The binder, a nanobody, covers a mostly helical face of a DUF3283 family protein from Vibrio ostreicida, where aromatic side chains lie among charged ones. All structures and binding outcomes here are model predictions, with no assay behind them.

Target: MSINLSRLAANEKNKIELDKRASFLVWKLREAKTGPDEIEQQAAKINDDGERTLFLESVAKYKRVMGVA

Starting binder: QVQLVESGGGLVQAGGSLRLSCAASGRTFELYFTGWFRQAPGKEREIVGAIHWELPDTYYADSVRGRVTISRDYAQNTVYLQMNSLKPEDTAVYYCAAMDLEDLGGGGHGILKYYWGQGTQVTVSS

Predicted structure:
Amino acid sequence: MSINLSRLAANEKNKIELDKRASFLVWKLREAKTGPDEIEQQAAKINDDGERTLFLESVAKYKRVMGVA
Amino acid sequence: QVQLVESGGGLVQAGGSLRLSCAASGRTFELYFTGWFRQAPGKEREIVGAIHWELPDTYYADSVRGRVTISRDYAQNTVYLQMNSLKPEDTAVYYCAAMDLEDLGGGGHGILKYYWGQGTQVTVSS
């Protein structure tokens, strides 16, 4: 059945912000040699399972783009 | 292409403060990561700190944490580095950098590219 449209719009805004956070986080890992614990720490702050999965997928994408193991 | 110009460097006594500026032209900063780096004579260039233009996320290196703040001015397309409690070991050429993630065709893959300014000298006397 139809879901609250304002919730769907917020979900789409969250996806964009999660992707941007992932790119900056991966860049920080590349440049500052921060440990992978920050990925888990930021993921743990995301309460929604679907959003957390999207964040981690974005992290994996940007690791590939930026050459981070 | 983005062009970066740093300014605000100079000679300052230990304990003093300076504010560095990095003005961009050519393209807006919207999708760039912007950071400050420094290089002392005989040493490798090291990161000082960085920001994302749209998000509140920041990063500061341990060597300067608590003593520096990066800020931005969207109207002037400018990023600032406020440095306080300066020490002689902060003496270096300071560079701003913009990092762009360019999408090169339809693969969904980008290339991380760095744009550097010419640098501004900061000298902290004891």

Numbering is sequential along each chain, without an antibody numbering scheme. The covered face includes target Phe24 and Trp27, with Lys20 and Arg21 toward one end, Arg30 and Glu31 toward the other, and Tyr62, Val65 and Met66 alongside. Every substitution is made in the binder, on the best design so far, called the template.

## Variant 1

The modeled complex suggests that changing phenylalanine 33, glycine 110 and leucine 112 all to tyrosine greatly loosens binding. In the template, binder Phe33 (CDR1) and Leu112 (CDR3) both touch target Trp27, while Gly110 grazes target Val65. The variant has no reliable pose, perhaps because the added bulk crowds the interface, and is dropped.

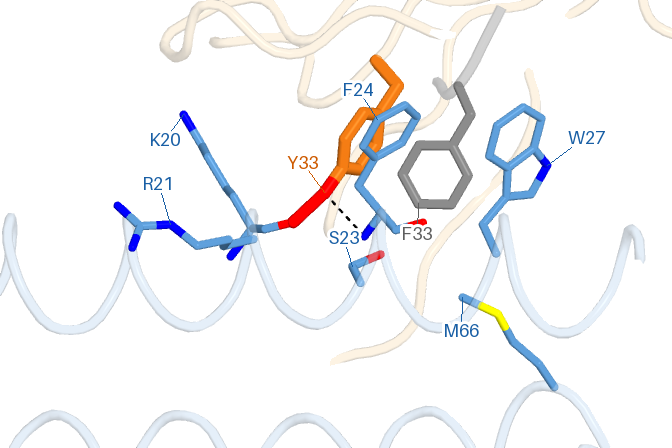
Phenylalanine 33 to tyrosine near target Ser23, Phe24 and Trp27, with the old side chain gray, the new one orange and the target blue. Throughout, dashed lines are the polar contacts of just the one model drawn; the description keeps to bonds found in a majority of the models.

## Variant 2

For alanine 50 to isoleucine, methionine 99 to leucine and leucine 101 to phenylalanine, the predicted binding outlook is neutral. Binder position 50 still meets target Phe24 and Trp27, and position 99 still meets Trp27. Binder Phe101 adds target Val65 to Tyr62 and Met66. These nonpolar exchanges appear tolerated together, and the template stands.

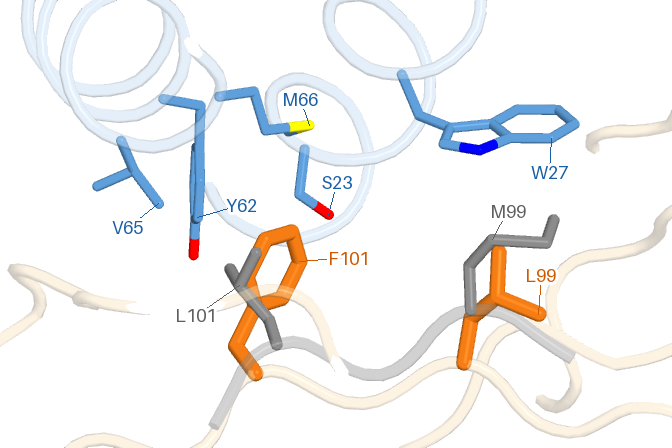
Leucine 101 to phenylalanine and methionine 99 to leucine near target Trp27, Tyr62, Val65 and Met66.

## Variant 3

Applied to the template, aspartate 57 to tyrosine, tyrosine 59 to histidine and glycine 110 to alanine are predicted to be binding-neutral. In CDR2, position 57 trades its salt bridge with target Arg21 for a hydrogen bond and packing, which may compensate. Binder His59 keeps target Lys28 and Ala32, and Ala110 rests on target Val65. None is retained.

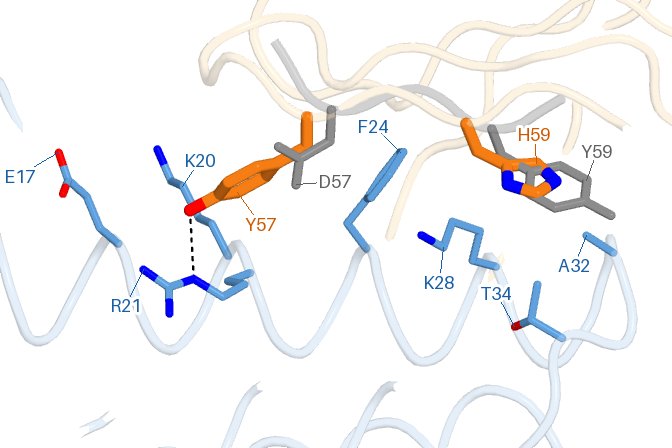
Tyrosine 59 to histidine and aspartate 57 to tyrosine near target Arg21, Phe24, Lys28 and Ala32.

## Variant 4

With phenylalanine 33 to isoleucine, glutamate 54 to aspartate and methionine 99 to phenylalanine in place, the modeled binder engages the target about as well as the template. Binder Ile33 gives up target Ser23 but keeps Phe24 and Trp27. Binder Asp54 preserves the salt bridge to target Lys20, and Phe99 adds target Met66. The template is unchanged.

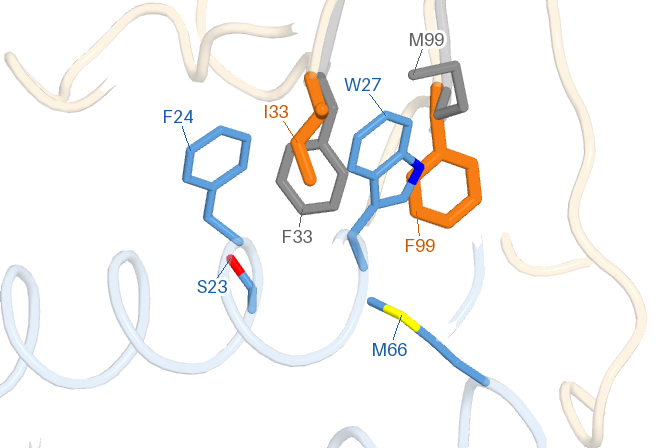
Phenylalanine 33 to isoleucine and methionine 99 to phenylalanine near target Phe24, Trp27 and Met66.

## Variant 5

After leucine 55 to isoleucine, tyrosine 59 to arginine and tyrosine 114 to alanine, the predicted interface is far less stable. No dependable pose emerges, and the variant is discarded. Alanine cannot reproduce the side-chain hydrogen bonding of binder Tyr114, which engages target Trp27, Arg30 and Glu31, and binder Arg59 could be repelled by target Lys28. Either may contribute.

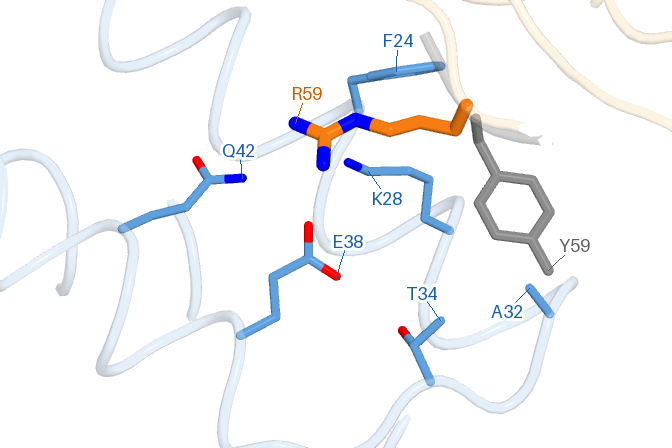
Tyrosine 59 to arginine, overlaid on the template's pose, near target Phe24, Lys28 and Ala32.

## Variant 6

When isoleucine 51 and aspartate 57 both become glutamate and methionine 99 becomes tyrosine, predicted binding worsens sharply. The model cannot place this variant confidently, and it is set aside. Binder Ile51 only brushes target Phe24 and usually faces the nanobody core, so a charge there might disturb CDR2, although the other substitutions cannot be excluded.

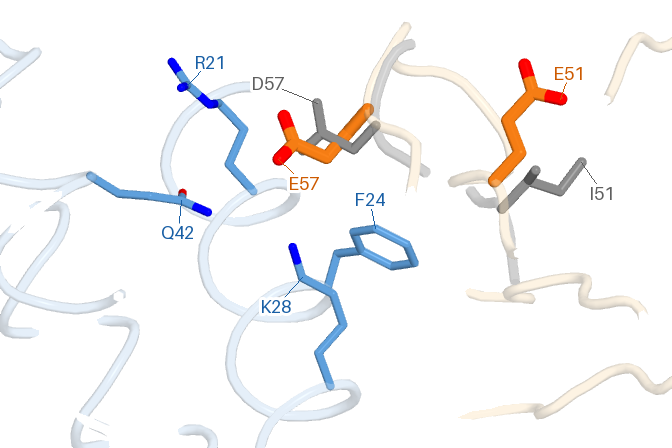
Aspartate 57 and isoleucine 51 to glutamate near target Arg21, Phe24 and Lys28.

## Variant 7

Modeling suggests that aspartate 57 to phenylalanine, tyrosine 59 to glutamine and leucine 112 to aspartate together loosen binding severely. The pose is uncertain and the template stays. Phenylalanine offers target Arg21 neither a countercharge nor a side-chain hydrogen bond, while binder Asp112 puts a charge where leucine lay against target Trp27, Arg30 and Met66. Both are possible costs.

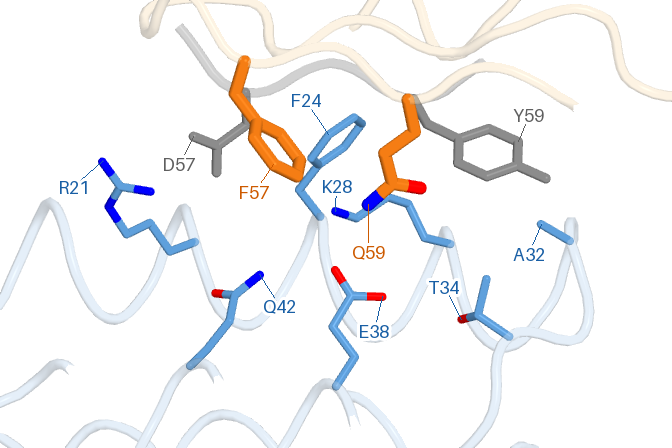
Tyrosine 59 to glutamine and aspartate 57 to phenylalanine, overlaid on the template's pose, near target Arg21, Phe24 and Lys28.

## Variant 8

For isoleucine 51 to leucine, threonine 58 to tyrosine and leucine 112 to arginine, the computed outlook is strongly negative. No convincing pose is found, and nothing is kept. Binder positions 51 and 58 make only marginal contact in the template, whereas an arginine at 112 would sit beside the like charge of target Arg30, one possible cause.

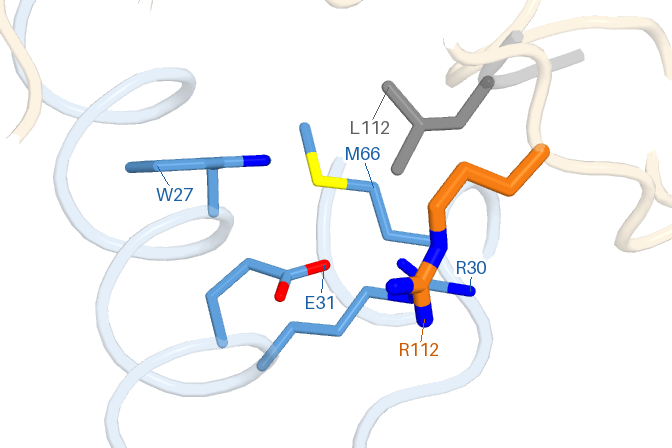
Leucine 112 to arginine, overlaid on the template's pose, near target Trp27, Arg30, Glu31 and Met66.

## Variant 9

Applied together, phenylalanine 33 to isoleucine, histidine 109 to glutamate and leucine 112 to alanine leave predicted binding about level. Binder Ile33 again covers target Phe24 and Trp27, while position 109 loses target Arg64. Binder Ala112 forms backbone hydrogen bonds with target Arg30 and Val65, which may offset the lost leucine packing. The template remains.

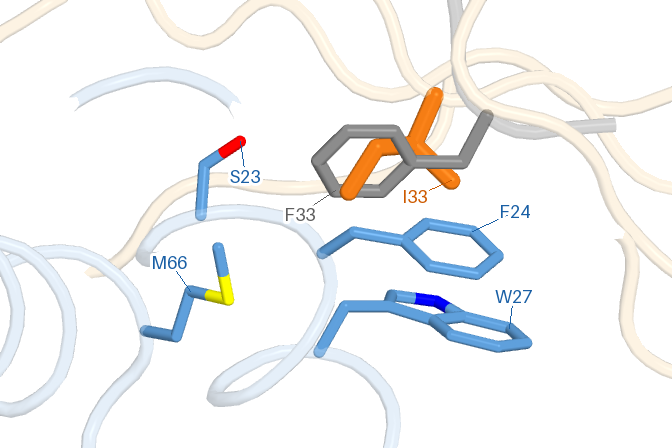
Phenylalanine 33 to isoleucine near target Ser23, Phe24 and Trp27.

## Variant 10

With glycine 110 to leucine in place, the target is predicted to be engaged better than by the template. The binder's glycine scarcely reaches target Val65, whereas leucine packs against it, although binder Tyr114 loses its hydrogen bond to target Arg30. Added nonpolar contact, or a less flexible CDR3, may explain the gain. This variant becomes the template.

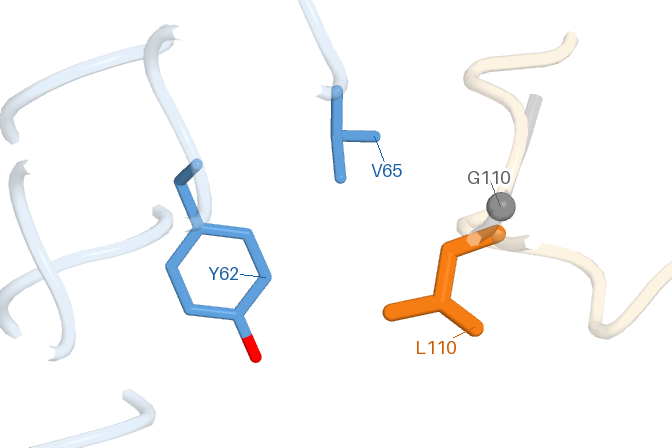
Glycine 110 to leucine near target Tyr62 and Val65.

## Variant 11

The modeled interface after tyrosine 59 to arginine, methionine 99 to phenylalanine and tyrosine 114 to glutamine is much less stable. It lacks a trustworthy pose and is not pursued. Binder Phe99 was tolerated in variant 4, so suspicion falls on the two tyrosines, which were also replaced together in variant 5.

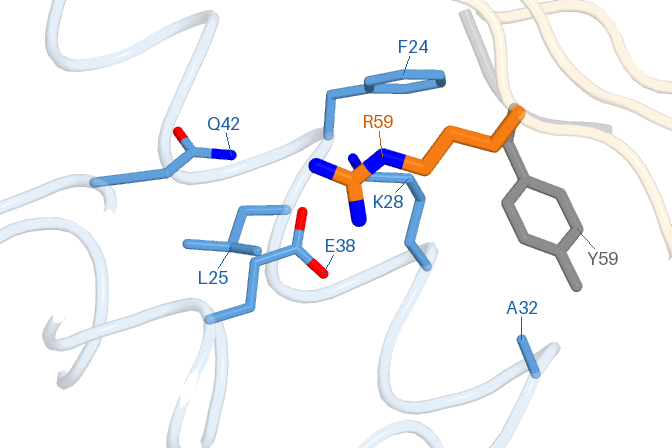
Tyrosine 59 to arginine, overlaid on the template's pose, near target Phe24, Lys28 and Ala32.

## Variant 12

When leucine 31 becomes glutamate, phenylalanine 33 isoleucine and leucine 55 aspartate, computed binding worsens. Binder position 31 has no steady contact either way, and Ile33 behaves as before. Binder Leu55 lay against target Glu17, Lys20 and Arg21, but aspartate loses this packing and brings a negative charge close to Glu17. That repulsion is a plausible cause, and the template stands.

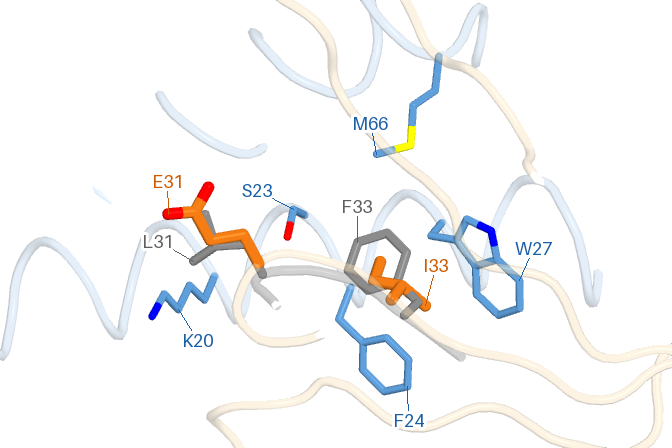
Phenylalanine 33 to isoleucine and leucine 31 to glutamate near target Phe24, Trp27 and Met66.

## Variant 13

The modeled complex suggests that phenylalanine 33 to methionine, aspartate 57 to glutamine and tyrosine 114 to glutamine loosen binding. Binder Met33 keeps the phenylalanine's contacts, but position 57 leaves target Phe24, and Gln114 hydrogen-bonds to target Trp27 and Glu31 without packing on the latter. Binder Ile47 and Leu112 also lose Trp27, so thinner packing may be responsible. The variant is dropped.

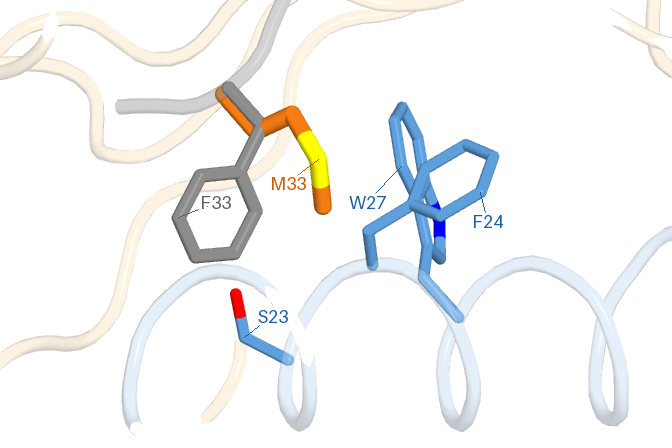
Phenylalanine 33 to methionine, with the template overlaid on the new pose, near target Ser23, Phe24 and Trp27.

## Variant 14

For phenylalanine 29 to serine, phenylalanine 33 to isoleucine and methionine 99 to valine, the predicted outlook is positive. Binder position 29 has no steady target contact before or after, Ile33 keeps target Phe24 and Trp27, and Val99 stays on Trp27. The contacts do not explain the gain, and no single substitution can be credited. All three enter the template.

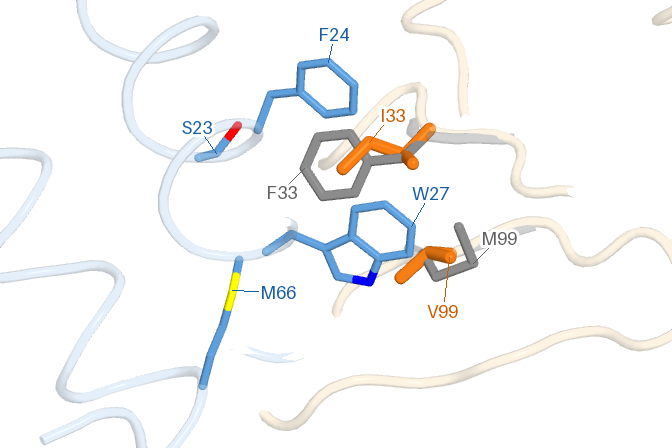
Phenylalanine 33 to isoleucine and methionine 99 to valine near target Phe24 and Trp27.

## Variant 15

Applied alone to the template, tyrosine 114 to glutamine disfavors binding in the model. The binder's glutamine hydrogen-bonds to target Trp27 and Arg30 but loses both the bond to Glu31 and the packing against it. Binder Leu112 also slips off Trp27. Despite new contacts elsewhere, a flexible amide seems a poor replacement for the phenolic ring, so tyrosine stays.

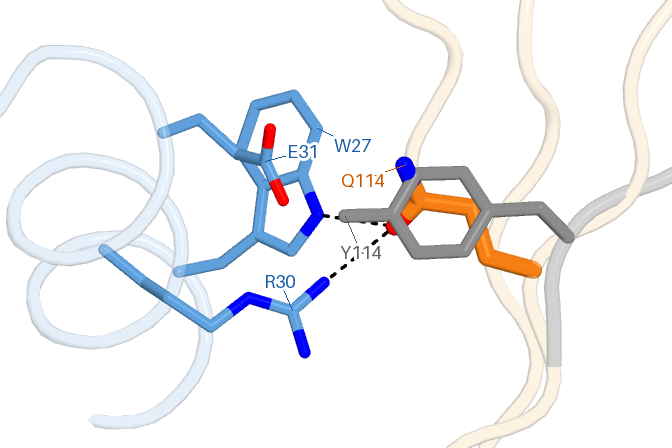
Tyrosine 114 to glutamine near target Trp27, Arg30 and Glu31.

## Variant 16

With isoleucine 51 to methionine, glutamate 54 to aspartate and threonine 58 to proline in place, predicted engagement is better than the template's. Binder Asp54 keeps the salt bridge to target Lys20 and adds packing, while Met51 only grazes target Phe24 and Pro58 makes no steady contact. Binder Leu55 gains Phe24 as Asp57 loses it, and Tyr114 regains target Arg30. A subtly reshaped CDR2 may underlie the gain, and all three are retained.

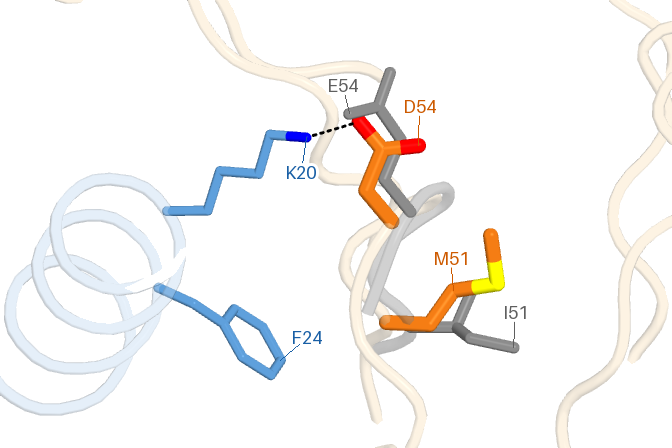
Glutamate 54 to aspartate and isoleucine 51 to methionine near target Lys20 and Phe24.

## The resulting design and the target's preferences

Variant 16 is the best design overall, carrying binder Ser29, Ile33, Met51, Asp54, Pro58, Val99 and Leu110. It is predicted to bind far better than the starting nanobody, with moderate confidence in the interface.

Final binder: QVQLVESGGGLVQAGGSLRLSCAASGRTSELYITGWFRQAPGKEREIVGAMHWDLPDPYYADSVRGRVTISRDYAQNTVYLQMNSLKPEDTAVYYCAAVDLEDLGGGGHLILKYYWGQGTQVTVSS

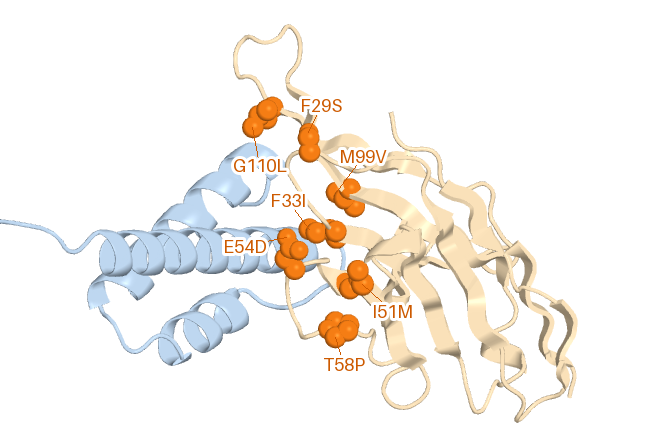
The final complex, with the target pale blue, the binder pale orange and side chains that differ from the start as orange spheres.

The predictions favor nonpolar cover for target Phe24 and Trp27, supplied by binder Ile33, Ala50 and Val99 with framework Phe37 and Ile47. Positions 33 and 99 need not be aromatic. At the edges, they favor an acid at binder position 54 for target Lys20, leucine at 55 along Lys20 and Arg21, and a ring at 59 against Lys28 and Ala32.

In CDR3, the best-supported choices are tyrosine at 114, bonding to target Trp27, Arg30 and Glu31, and leucine over glycine at 110, although the latter's Val65 contact is not evident in the final model. Binder Leu101 and Leu112 cover target Val65 and Met66.

The predictions disfavor glutamine at binder position 114. More tentatively, since these changes appear only in combinations, they argue against charge at 51 or 112, aspartate at 55 near target Glu17, and arginine at 59 near target Lys28.